The target was the bacterial sulfur carrier protein ThiS: MLVHLNRQPVDCPTASTLQELLNSLGLSDRKGIAVARNDLVVPRPRWPQTPLQENDSITLIQATQGG

The starting design was an 83-residue minibinder: SNFEKLQREKEDRVLPGILNDIGSNIYYYYDKGYSAEEAYKGLEILELKIIALLKSQGLVHADNTAEKLIKIGKSAVDELYSQ

Predicted starting complex, target first:
């Protein structure tokens, strides 16, 4: 299944939920992460129950020290 | 349409910098001990700057794009301040 993470195509053949996608990217334990699916913010408690669909647009922002 | 595709490609070129600026803005307020409300106000000011940047690039969806990104940024404030 293909989704777009911050406008970049990502192939996620084994992930079926937002939680599984973020797990596979190593991001599920990071603090200060906000995620939206198709422009709708998904709070962290909802990640396990949020299904992914082909061509979903995922936007991710992490609060980090600037460069 | 080709117009909409080119608009998206322009957005994609500037998006990484915008996402970094949002993340850095949030962390600045958090690190300095400001409240979540003050961090929200900082993001609202940043939204205006993002709109201006996107308009300077000829993007017709500047306001909508900035609004969506800042909503996500406000959720990141909530995530950071709740931990």

The site comprised target strand residues, including Ala34, Ala36, Thr59 and Ile61, together with loops bearing Arg7, Gly32, Asp39 and Ala63 to Gly66, and the helical Arg44. The binder faced it with helices 1 and 3. All structures and outcomes described here were computed rather than measured, and real binding may differ. Each round tested one change in the parent, the best design so far, and only improvements were carried forward.

As a result of K68H in the first round, predicted affinity was neither gained nor lost. Lys68, in binder helix 3, had formed a salt bridge with target Asp39. Histidine still lay against that carboxylate and hydrogen-bonded to it, which may have compensated for the ion pair.

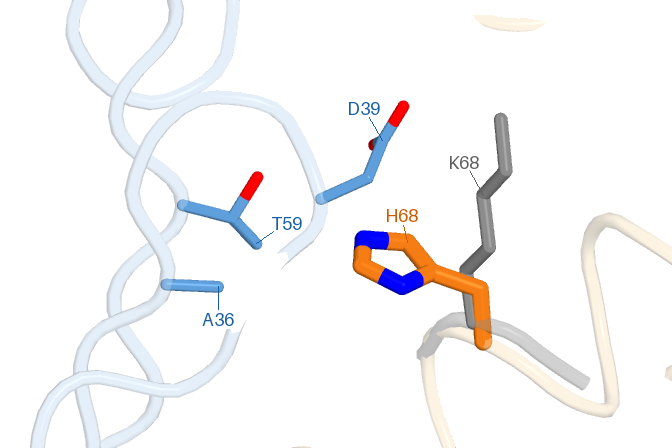
K68H near target Ala36, Asp39 and Thr59, with the old side chain gray, the new one orange and target residues blue. Here and below, any dashes link polar atoms that lie close in one sampled model; the text counts only contacts that most of the models share.

After A76K, the predicted affinity was far lower. Ala76, also in binder helix 3, had only grazed target Gly32 and Ala34. The variant could not be placed reliably on the target, possibly because a long, charged side chain found neither room nor a compensating charge there.

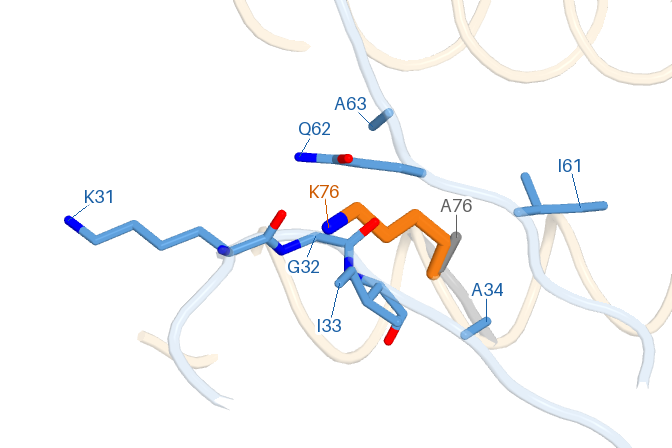
A76K laid onto the parent's pose, near target Gly32, Ala34 and Ile61.

Our model estimated that A76Y greatly diminished binding. Tyrosine made fuller contact with target Gly32 and Ala34 and hydrogen-bonded to the Gly32 backbone, but binder Tyr27 lost its packing against target Thr64 and Gln65. Accommodating the ring apparently cost more elsewhere than its local contacts returned.

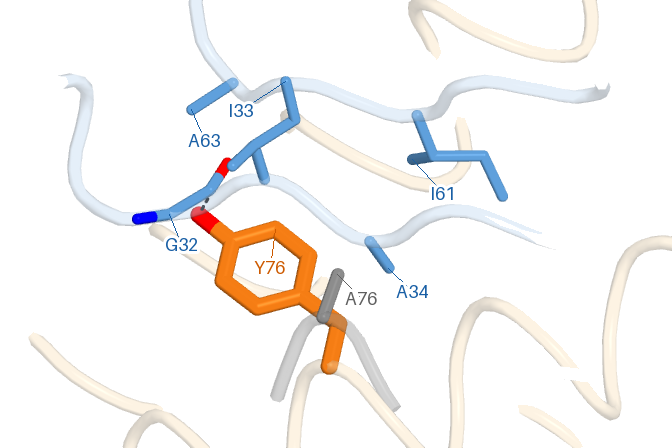
A76Y beside target Gly32, Ile33 and Ala34.

Once G73R was introduced, the binder was predicted to bind much more loosely. Gly73 of binder helix 3 had lain just within reach of target Ile61. Arginine found no consistent partner, although binder Leu19 gained contact with target Thr59. A bulky, charged group was probably ill suited to this close approach to a nonpolar surface.

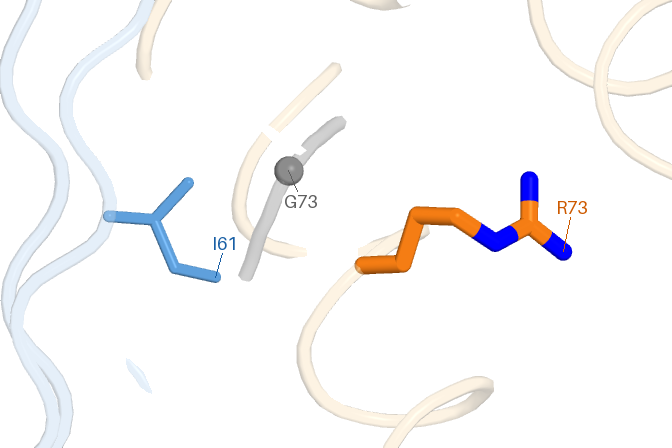
G73R beside target Ile61.

Following G23L, computed affinity decreased sharply relative to the parent. Gly23, in binder helix 1, had made a hydrogen bond from backbone to backbone with target Thr64. With leucine, no dependable binding mode emerged, suggesting that the two main chains could meet only where no large side chain intervened.

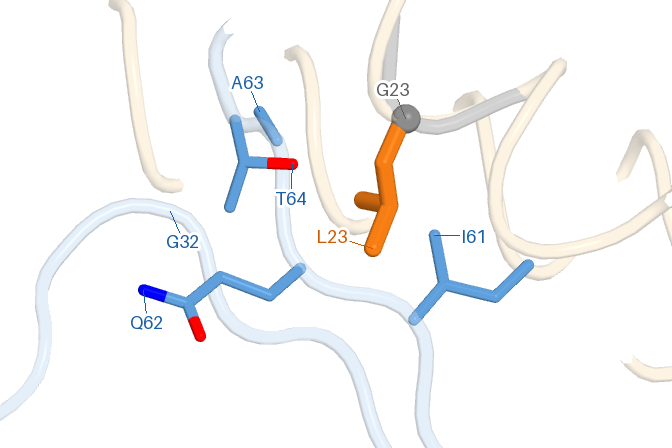
G23L laid onto the parent's pose, near target Ile61 to Thr64.

K68R, when placed in the parent, shifted predicted binding favorably and was carried forward. Like lysine, arginine packed against target Asp39 and formed a salt bridge, and its planar guanidinium group may have paired better with the carboxylate. Elsewhere, binder Leu19 gained target Thr59 and binder Glu79 gained target Val41, while binder Ile72 lost packing with target Ala36, Thr59 and Ile61. These mixed shifts did not clearly explain the improvement.

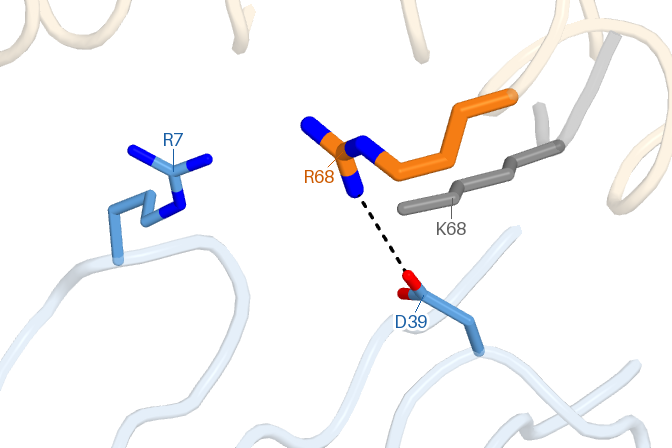
K68R with target Arg7 and Asp39.

As a result of L19G, much of the predicted affinity was lost. Leu19 of binder helix 1 had rested against target Asn6 and Thr59, and without its side chain the complex could not be modelled with confidence. Glycine both removes nonpolar surface and tends to destabilize helices, and either effect could have contributed.

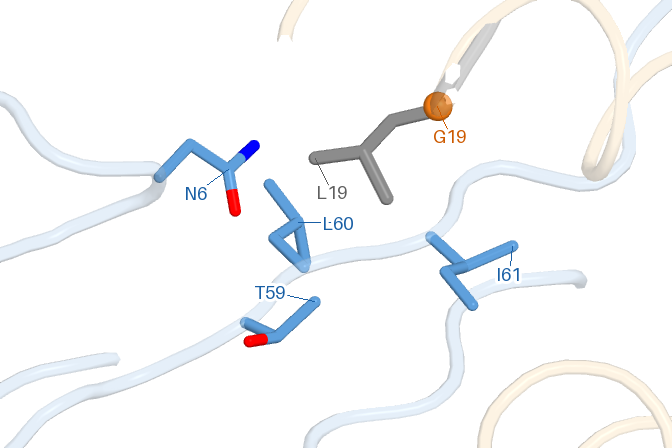
L19G laid onto the parent's pose, near target Asn6, Thr59 and Ile61.

After Q83M, the modelled affinity was lower. The binder's terminal Gln83 had brushed target Ile33 and Arg44, whereas methionine lay against target Lys31. Binder Leu19 and Ile72 recovered some strand contacts, but Ile72 left target Asp39, and binder Glu79 left target Val41 and Pro43. No single contact accounted for the decline.

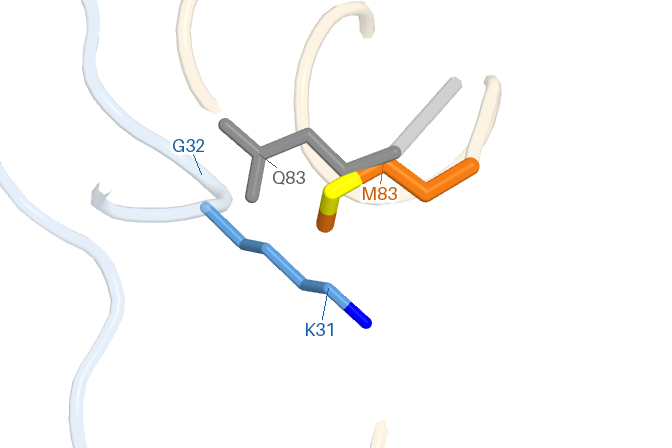
Q83M near target Lys31 and Gly32, with the parent laid onto the new pose.

The model estimated that E79D boosted binding, and this variant became the parent. Glu79, in binder helix 3, had contacted target Val41 and Pro43 and hydrogen-bonded to the Arg44 backbone. Aspartate instead nestled against target Gly32 and Ile33, hydrogen-bonded to both backbones and formed a salt bridge with Arg44. The shorter side chain seemed to hold its carboxylate where several partners could satisfy it at once. Among other adjustments, binder Leu19 moved from target Thr59 to Ile61, and binder Ile72 from target Asp39 to Ala34.

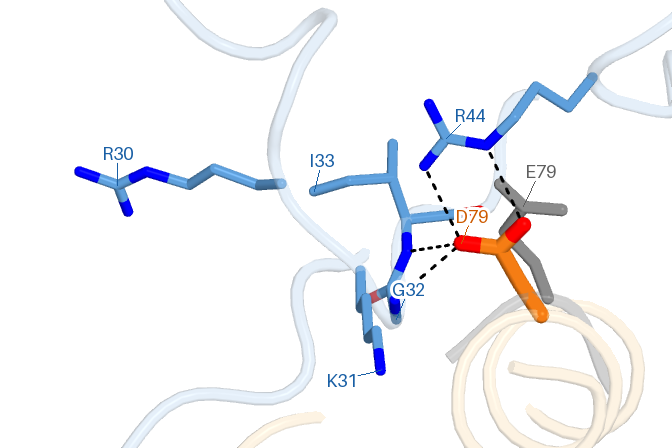
E79D near target Gly32, Ile33 and Arg44, with the parent laid onto the new pose.

With A76S in place, the binder was expected to hold the target far more loosely. Binder Ala76 had by now settled against target Ala34. Serine instead hydrogen-bonded to the backbone of target Asp39 and touched Leu40, with the binder in a different pose. Since serine adds little bulk, the original niche probably disfavored a polar hydroxyl.

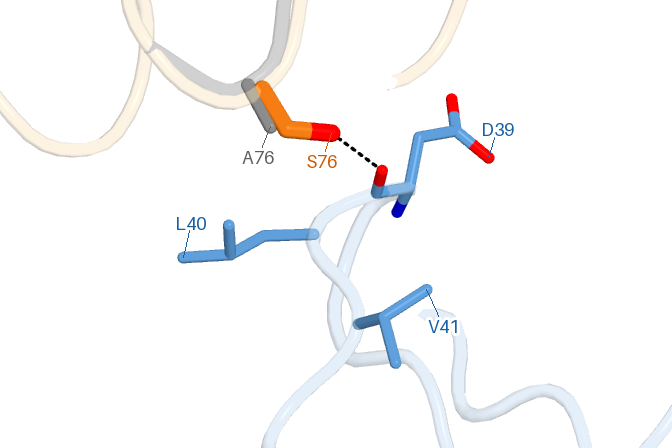
A76S near target Asp39, Leu40 and Val41, with the parent laid onto the new pose.

Following E11M, predicted affinity increased relative to the parent, and the change was kept. Glu11 of binder helix 1 had both packed against target Arg7 and formed a salt bridge with it; methionine retained only the packing. Binder Asp12 stopped packing against Arg7 but kept its own salt bridge. One acidic partner may have sufficed, leaving methionine to cover the arginine's nonpolar stem.

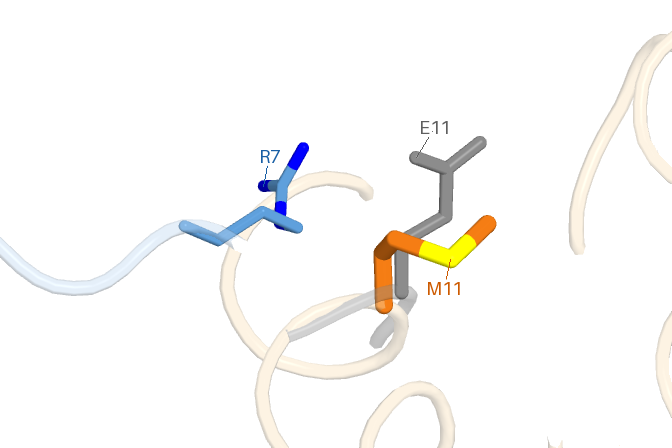
E11M beside target Arg7.

S24H, when placed in the parent, left predicted binding where it was. Ser24 of binder helix 1 had skimmed target Thr64, Gln65 and Gly66, and histidine made firmer contact with Gly66. Touching this probably flexible end of the target appeared to be worth little.

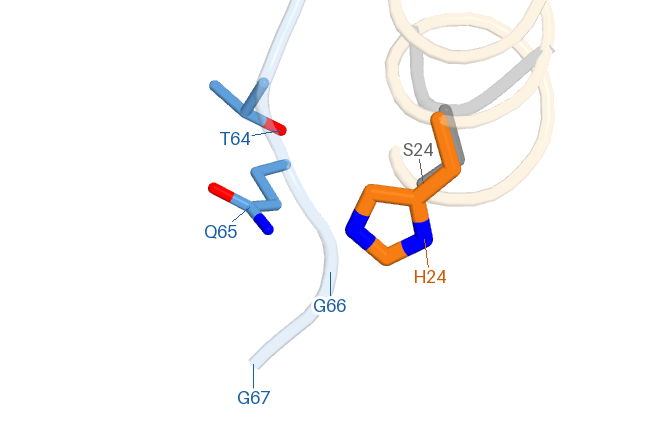
S24H beside target Thr64 to Gly67.

As a result of S24K, computed affinity was essentially unchanged. Lysine also reached target Gly66, so neither an aromatic ring nor a long, positive side chain offered an evident advantage. The parent kept Ser24.

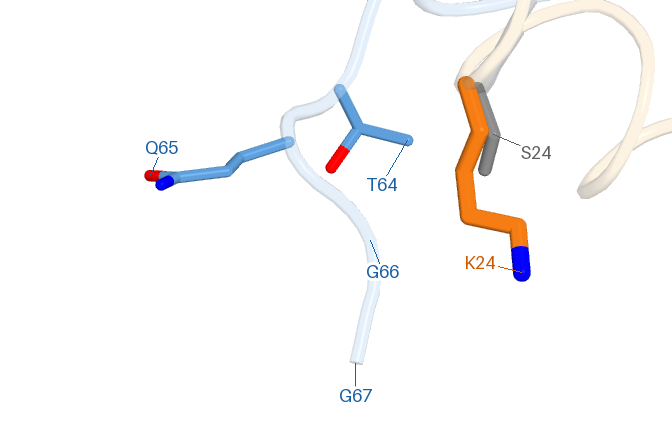
S24K beside target Thr64 to Gly67.

After the reversion D79E, the predicted affinity was much lower. Glutamate preserved the salt bridge with target Arg44 and the contact with Gly32, but lost the packing against Ile33 and both backbone hydrogen bonds. Because the charge was the same, this round suggested that aspartate's advantage lay in its fit to the target backbone.

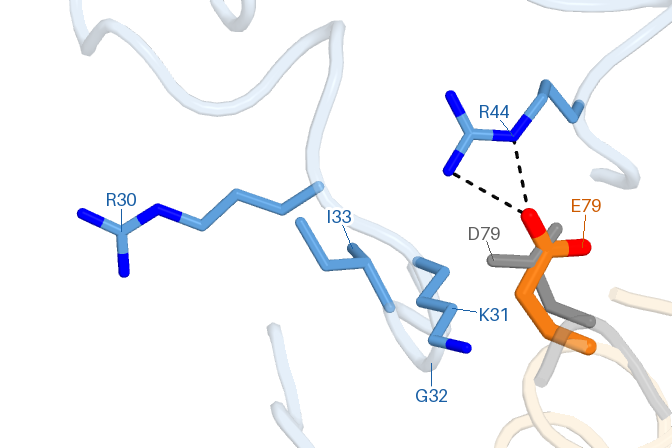
D79E with target Gly32, Ile33 and Arg44.

Our model estimated that A76V strongly diminished binding. Valine kept alanine's contact with target Ala34 and added Val41, but the binder shifted. Although new contacts formed around target Asp39 to Pro43, binder Leu19, Ile26 and Ile72 parted from target Ile61, Ala63 and Ala34, respectively. Even modest nonpolar bulk seemed enough to unseat the hydrophobic center of the interface.

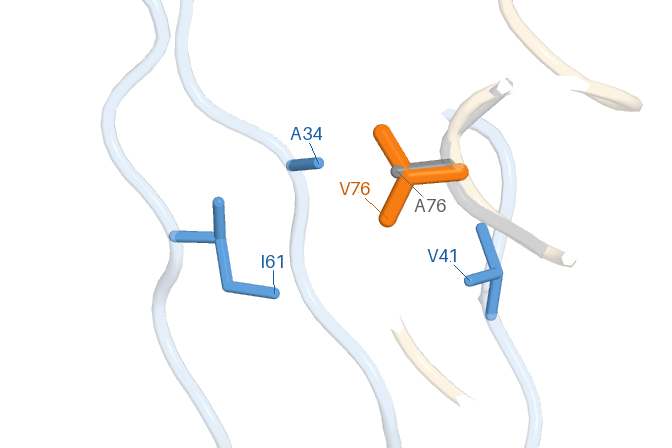
A76V near target Ala34, Val41 and Ile61, with the parent laid onto the new pose.

Once I72L was introduced, the binder was predicted to bind far more loosely. Ile72, in binder helix 3, had covered target Ala34, Ala36, Thr59 and Ile61; leucine exchanged Ala34 for Asp39. Binder Leu19 slid from target Ile61 to Thr59, and binder Ile26 and Tyr27 lost target Ala63 and Thr64, respectively. As the two side chains are isomers, the position of the branch probably governed the fit.

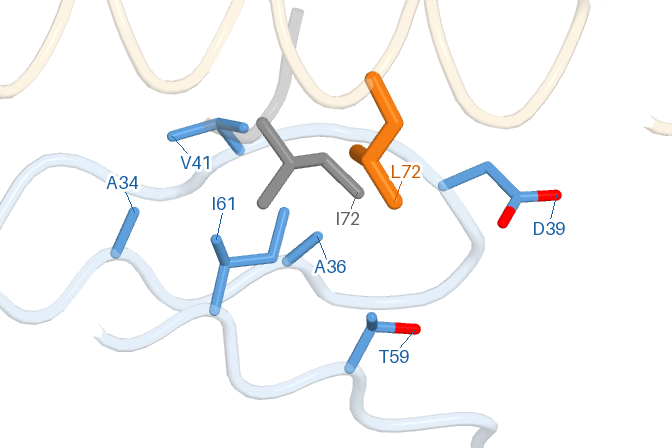
I72L among target Ala34, Ala36, Asp39, Thr59 and Ile61.

The best design in the series combined K68R, E79D and E11M, had a confidently modelled interface, and was predicted to bind far better than the start: SNFEKLQREKMDRVLPGILNDIGSNIYYYYDKGYSAEEAYKGLEILELKIIALLKSQGLVHADNTAERLIKIGKSAVDDLYSQ

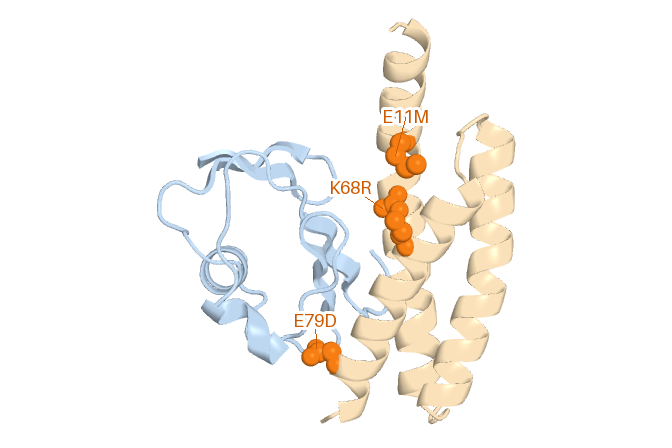
The whole final complex, with the target pale blue, the binder pale orange and the side chains that differ from the start as orange spheres.

Overall, the predictions favored a closely fitted nonpolar center, with binder Leu19, Ile22 and the β-branched Ile72 over the target strands, and binder Ile26 and Tyr27 along target Ala63 to Gln65. Around it, they preferred arginine at binder position 68 for target Asp39, methionine at 11 beside Asp12 for target Arg7, and aspartate at 79 for target Arg44 and the backbone of Gly32 and Ile33. Binder position 24 tolerated both replacements without benefit. The predictions argued against bulky replacements for binder Gly23 and Gly73, anything larger or more polar than alanine at 76, removal of the Leu19 side chain, leucine at 72, glutamate at 79 and, less strongly, methionine at 83.